Engineer: The target is ribosomal protein L24 from Microsporidia: MKLNTSISSSRRKQRKKHFNAKSTDLTKQMTAPLSKALKEEIGIKRIPVRPNDIVLVRVGKYKKTEGKVVKVNRIARKICVEGVSITKKDGAVRYLGVHPSNLSIVRLSMEYDRNKVIEKIKGQ

The starting binder is a nanobody, numbered sequentially along its chain: EVQLVESGGGLVQAGGSLRLFCAASGFPVRKYNMAWLRQAPGKRREWVALIKISGATEYADSVKDRFTISRDNAKNTVSLQMNSLKPEDTAIYFCARKLLDEYDLWGQGTQVTVSS

Every structure and binding outcome here is a computed prediction, not a measurement.

What happens to binding if we go with L99I+L100P? In CDR3, L99 rests against the target's I42, N115 and I118, and L100 against its E41, I42, L108 and M110.

Analyst: Predicted binding gets much weaker, and no reliable pose emerges. Proline restricts the backbone and isoleucine branches close to it, so either might distort the loop.

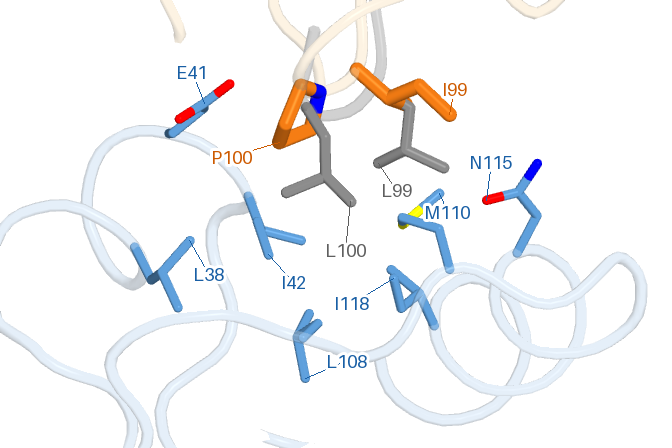
L99I+L100P overlaid on the earlier pose near target I42, M110 and I118, with old side chains gray, new ones orange and target residues blue. Dashes in these pictures mark polar contacts in a single prediction; the text counts only contacts that most of the models share.

Engineer: If the binder carried L100A alone, trimming that same leucine, would it bind more strongly?

Analyst: No, predicted binding stays about the same, so the incumbent remains. Alanine only grazes target E41, I42 and M110, but the binder's E102 now meets M110 and its D104 hydrogen-bonds to target N115. Those gains may offset the lost packing.

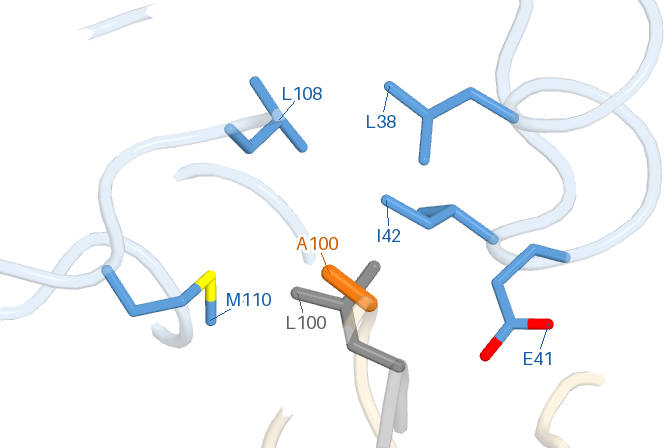
L100A beside target E41, I42, L108 and M110.

Engineer: Is this binder improved by F27L+P28T? Neither CDR1 residue has a steady contact with the target.

Analyst: It appears so: predicted binding improves, and this becomes the incumbent. T28 hydrogen-bonds to target Q124, L27 brushes it, and the binder's D104 bonds to target N115. Unlike proline, threonine can donate hydrogen bonds, which may help, though the two mutations share the credit.

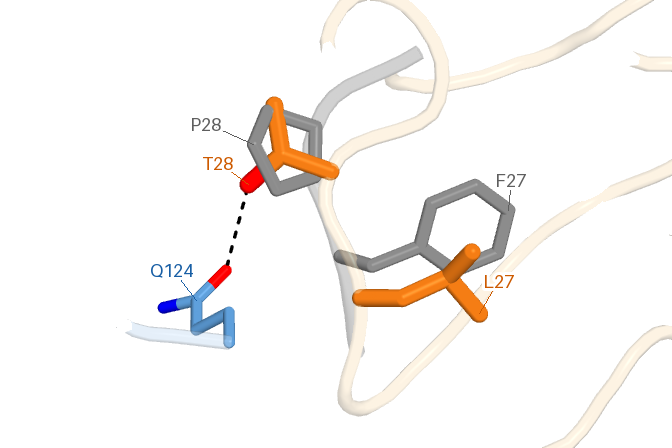
F27L+P28T beside target Q124.

Engineer: What happens with Y32D+L99W? In the new incumbent, CDR1's Y32 lies against target K122 and hydrogen-bonds to the backbone of Q124, while L99 contacts target M110, N115 and I118.

Analyst: Predicted binding falls sharply, with no dependable pose. Aspartate gives up the aromatic surface and tryptophan may crowd the leucine's site, but this pair can't separate the effects.

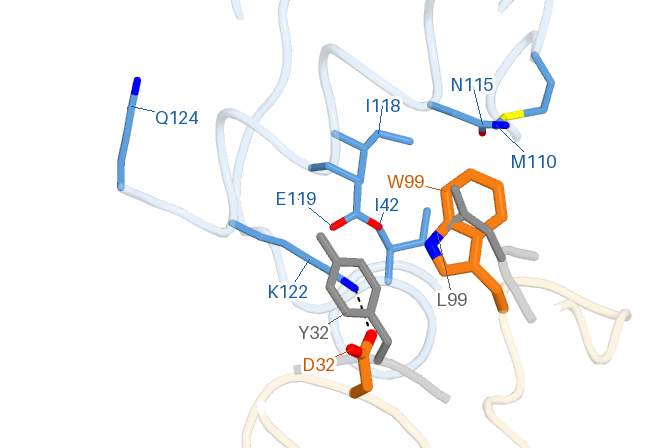
Y32D+L99W among target M110, N115, I118, K122 and Q124.

Engineer: Would Y32E+L100M strengthen binding? It replaces that tyrosine and the leucine now touching target I42, L108 and M110.

Analyst: No, binding is predicted to weaken greatly, and the binder can't be placed with confidence. Glutamate might seem a match for target K122, but a lysine also has a long hydrocarbon stem, which a ring may cover better. Methionine's part is unresolved.

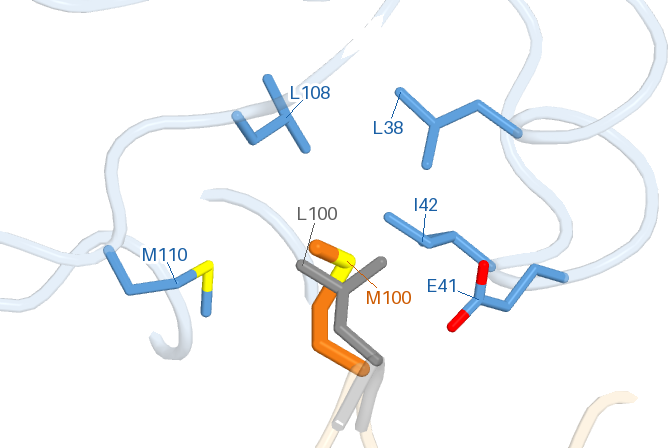
L100M near target I42, L108 and M110.

Engineer: Is the binder improved by L99I+D104T? Both are in CDR3, with L99 against target M110, N115 and I118, and D104 hydrogen-bonded to N115.

Analyst: It appears not; predicted binding worsens. I99 contacts target N115, I118 and E119 but leaves M110, and T104 touches N115 without the hydrogen bond. Either loss could be responsible.

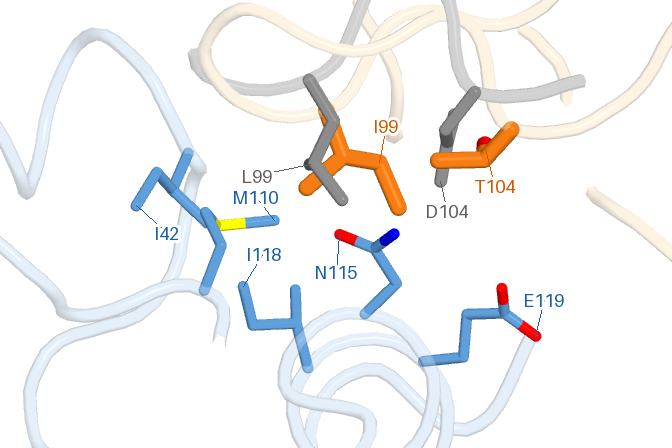
L99I+D104T near target M110, N115, I118 and E119.

Engineer: What happens if we go with R97T? This CDR3 arginine lies against target E119 and forms a salt bridge with it.

Analyst: Predicted binding gets far weaker, and no trustworthy pose remains. Threonine is short and neutral, so it probably can neither reach the glutamate nor balance its charge.

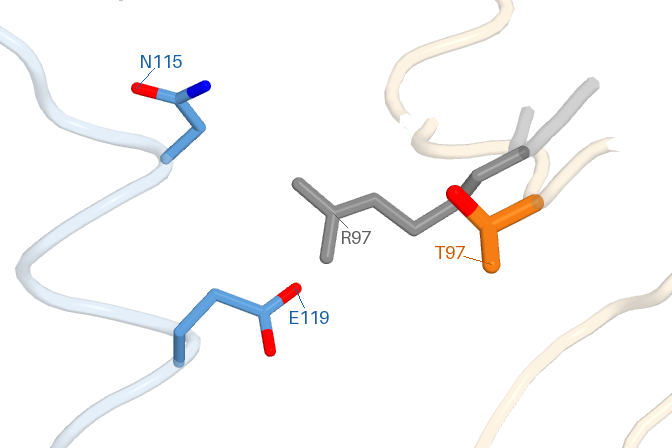
R97T near target N115 and E119.

Engineer: If the binder carried K31N+L100Y, would binding get stronger? CDR1's K31 hydrogen-bonds with target K122, through its own backbone and to that residue's backbone. L100 sits against target I42, L108 and M110.

Analyst: No, the prediction is much weaker binding, without a settled pose. Tyrosine may be too bulky for that hydrophobic patch, or asparagine may suit position 31 poorly.

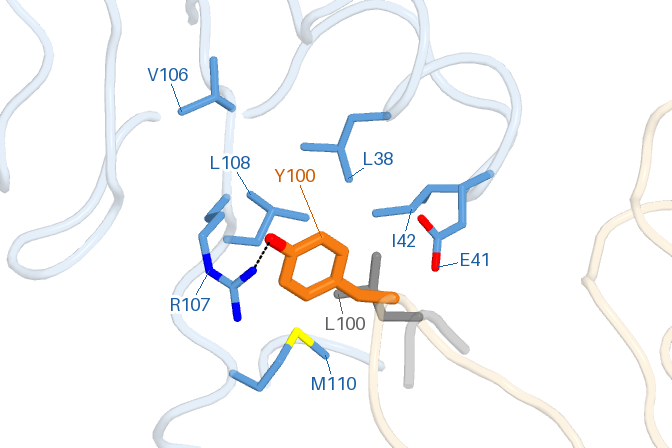
L100Y near target I42, L108 and M110.

Engineer: Does G26L+Y32L improve it? CDR1's G26 only skims target Q124, while Y32 contacts K122 and the Q124 backbone.

Analyst: It appears not; predicted binding drops steeply, and no convincing pose forms. Leucine at 32 is hydrophobic but lacks the ring and hydroxyl. Replacing glycine could also strain CDR1, so the cause is uncertain.

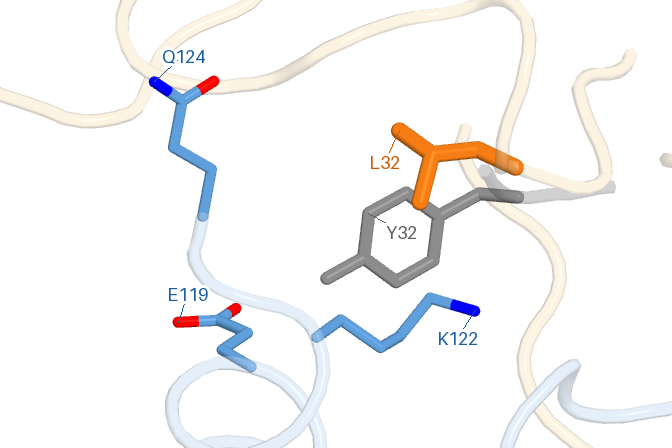
Y32L overlaid on the earlier pose near target E119, K122 and Q124.

Engineer: What about R97V, at the arginine paired with target E119?

Analyst: Predicted binding is far weaker, with no reliable pose. A small nonpolar residue does as poorly as a small polar one, which suggests that arginine's reach and positive charge are what matter.

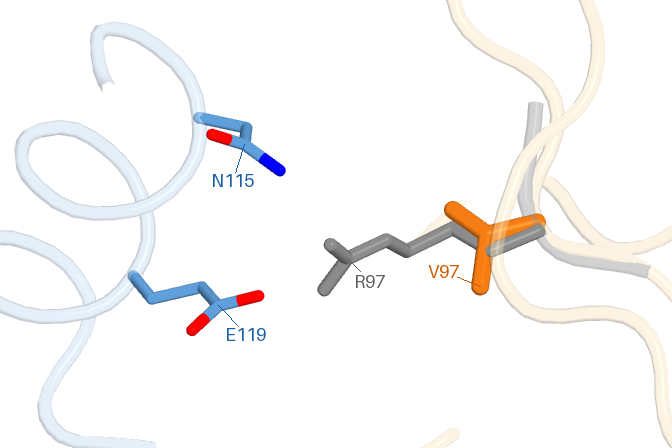
R97V overlaid on the earlier pose near target N115 and E119.

Engineer: Would I53Q make binding stronger? I53, in CDR2, rests on target I42.

Analyst: No, it is predicted to weaken instead. Glutamine hydrogen-bonds to the backbone of target E41 and I42, and to K122, but loses the packing on I42. Polar groups must shed water to form such bonds, so they may not repay the lost hydrophobic contact.

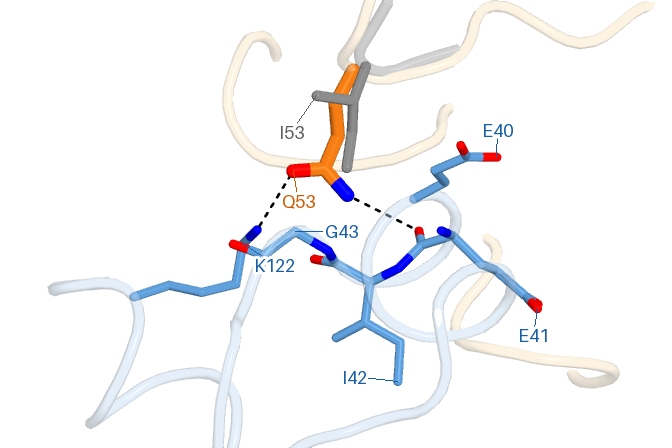
I53Q beside target E41, I42 and K122.

Engineer: Is the binder improved by Y32W? The tyrosine leans on target K122 and bonds to the Q124 backbone.

Analyst: It appears so, with a large predicted gain, and this candidate becomes the incumbent. Tryptophan gives up that hydrogen bond but spreads across target I118, E119, K122 and Q124. Its broad ring probably covers more of the helix face, which fits the poor showing of candidates with smaller, nonaromatic residues here.

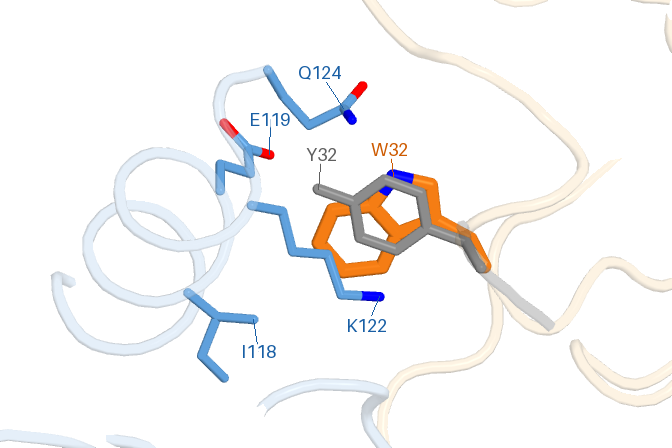
Y32W beside target I118, E119, K122 and Q124.

Engineer: With W32 in place, what happens if we add L27Q+D104S? L27 grazes target Q124, and D104 hydrogen-bonds to target N115.

Analyst: Predicted binding gets much weaker. Q27 still grazes Q124, but S104 has no steady contact. Although the binder's L99 picks up target I42, T28 loses its backbone bond to Q124 and W32 leaves I118. Serine may be too short for N115, and glutamine may unsettle CDR1.

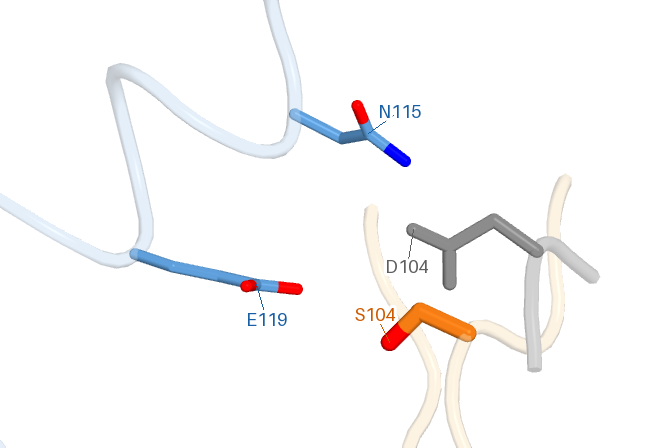
D104S near target N115 and E119.

Engineer: If it carried L99I+L100G, would binding strengthen? Between them, these leucines cover target I42, L108, M110, N115 and I118.

Analyst: No, predicted binding weakens. I99 keeps target M110 and N115 but loses I118, and G100 barely reaches E41 and I42. The binder's E102 and D104 add packing, but its N33 loses a bond to E41, I53 leaves I42, and D101 comes near the like-charged E41. Thinner packing and charge repulsion could both contribute.

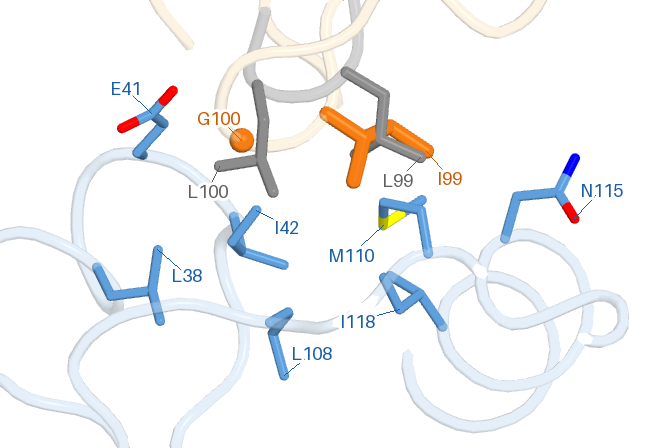
L99I+L100G among target E41, I42, M110, N115 and I118.

Engineer: Is it improved by L27Q+I53Y? L27 lightly touches target Q124, and I53 sits on target I42.

Analyst: It appears not; predicted binding worsens. Q27 keeps the light touch, while Y53 contacts target E40, I42 and G43 and bonds to the backbone of K39 and E40. However, the binder's N33 loses a bond to E41, and T28 its backbone bond to Q124. Both L27Q candidates lose the latter, hinting that position 27 influences how CDR1 sits.

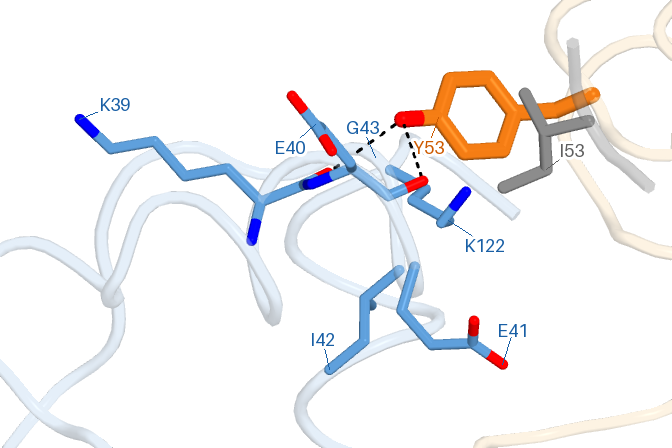
I53Y beside target K39, E40, I42 and G43.

Engineer: What happens with L99W alone, where leucine meets target M110, N115 and I118?

Analyst: Predicted binding falls a long way, and no credible pose is left. This mutation is damaging by itself, probably because the site is too tight for so large a ring.

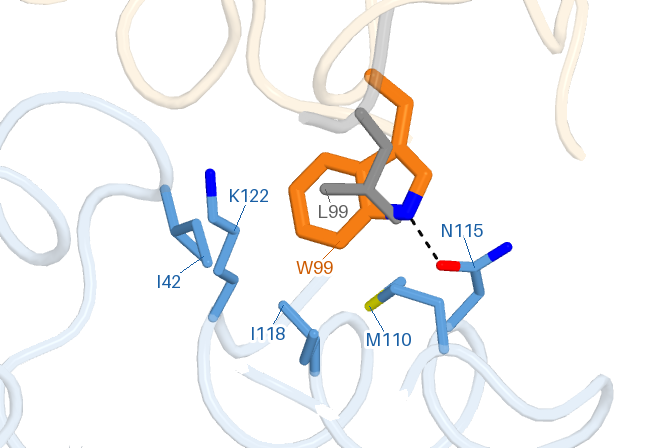
L99W near target M110, N115 and I118.

Engineer: Would K31F+R97T give stronger binding? K31 hydrogen-bonds with target K122, and R97 makes the salt bridge to target E119.

Analyst: No, predicted binding is far weaker. The pose shifts, with F31 against target E119 and K122 and T97 making no steady contact. The binder's G26 bonds to N115 and T28 trades Q124 for E119, while W32 leaves K122 and Q124. R97T was already very costly alone, so phenylalanine may not be to blame.

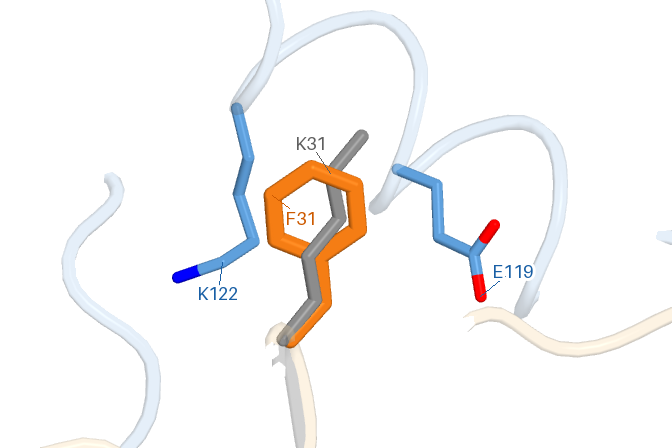
K31F near target E119 and K122, with the old binder overlaid on the new pose.

Engineer: Is the binder improved by L27P+K31L? L27 brushes target Q124, and K31 has those hydrogen bonds with target K122.

Analyst: It appears so: predicted binding improves, making this the incumbent. P27 still brushes Q124, L31 keeps only the bond from its own backbone to K122, and the binder's T28 gains a further bond to Q124. Proline may steady the loop, and leucine removes a positive charge near the target's lysine, but neither is isolated.

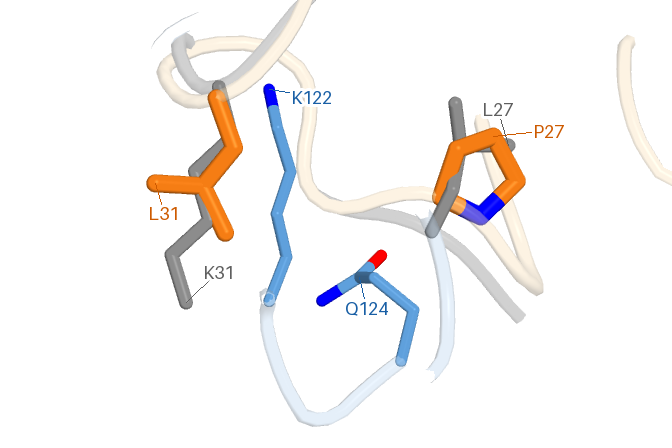
L27P+K31L beside target K122 and Q124.

Engineer: What happens if we go on to G26Q+L31N? G26 skims target Q124, and L31's backbone bonds to target K122.

Analyst: Predicted binding gets much weaker. Both contacts survive, and the binder's L99 gains target I42, but T28 loses its backbone bond to Q124 and W32 no longer rests on that residue. CDR1 may be reshaped by either mutation.

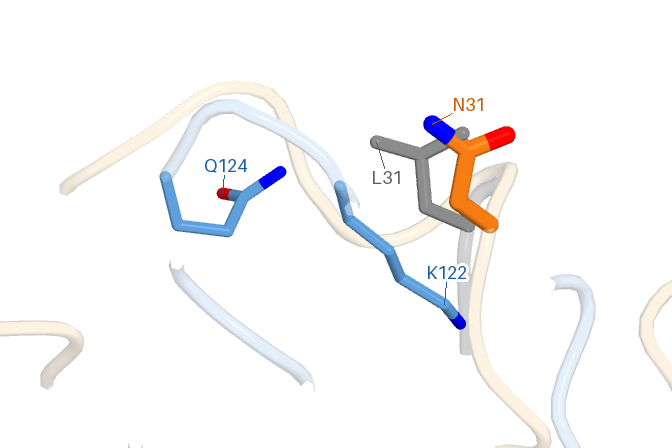
L31N near target K122 and Q124.

Engineer: Which design is best overall, and what does this target want?

Analyst: The incumbent carries F27P+P28T+K31L+Y32W relative to the start, with a confidently modelled interface and far stronger predicted binding. Its sequence is: EVQLVESGGGLVQAGGSLRLFCAASGPTVRLWNMAWLRQAPGKRREWVALIKISGATEYADSVKDRFTISRDNAKNTVSLQMNSLKPEDTAIYFCARKLLDEYDLWGQGTQVTVSS

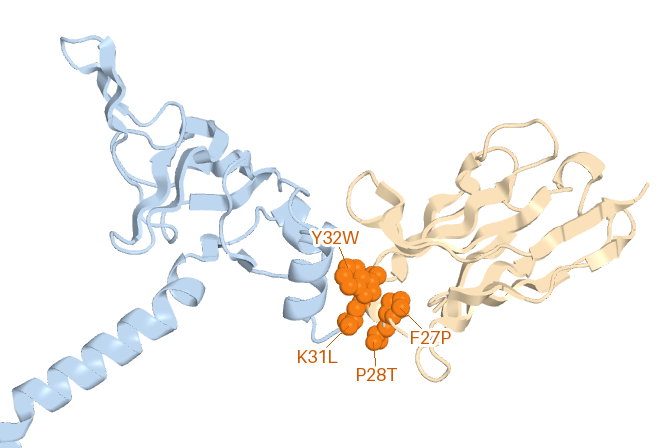
The whole final complex, with the target pale blue, the binder pale orange and side chains that differ from the start as orange spheres.

Analyst: The predictions favor a large aromatic at binder position 32, covering target I118, E119, K122 and Q124, and a long, positive arginine at 97 paired with E119. They favor leucine at 99 against target M110, N115 and I118, and isoleucine at 53 on I42. Leucine at 100 covers target I42, L108 and M110, although alanine was tolerated in the starting design.

Around that core, the favored hydrogen bonds run from binder T28 to target Q124, N33 to E41, D104 to N115, and the backbone at 31 to K122. P27 and L31 are supported only as a pair.

The clearest things to avoid are short neutral residues at 97, tryptophan at 99 and glutamine at 53. Candidates that shrink position 32, replace G26 or D104, or put glutamine at 27, asparagine at 31 or isoleucine at 99 also have weaker predicted binding, though always alongside another mutation.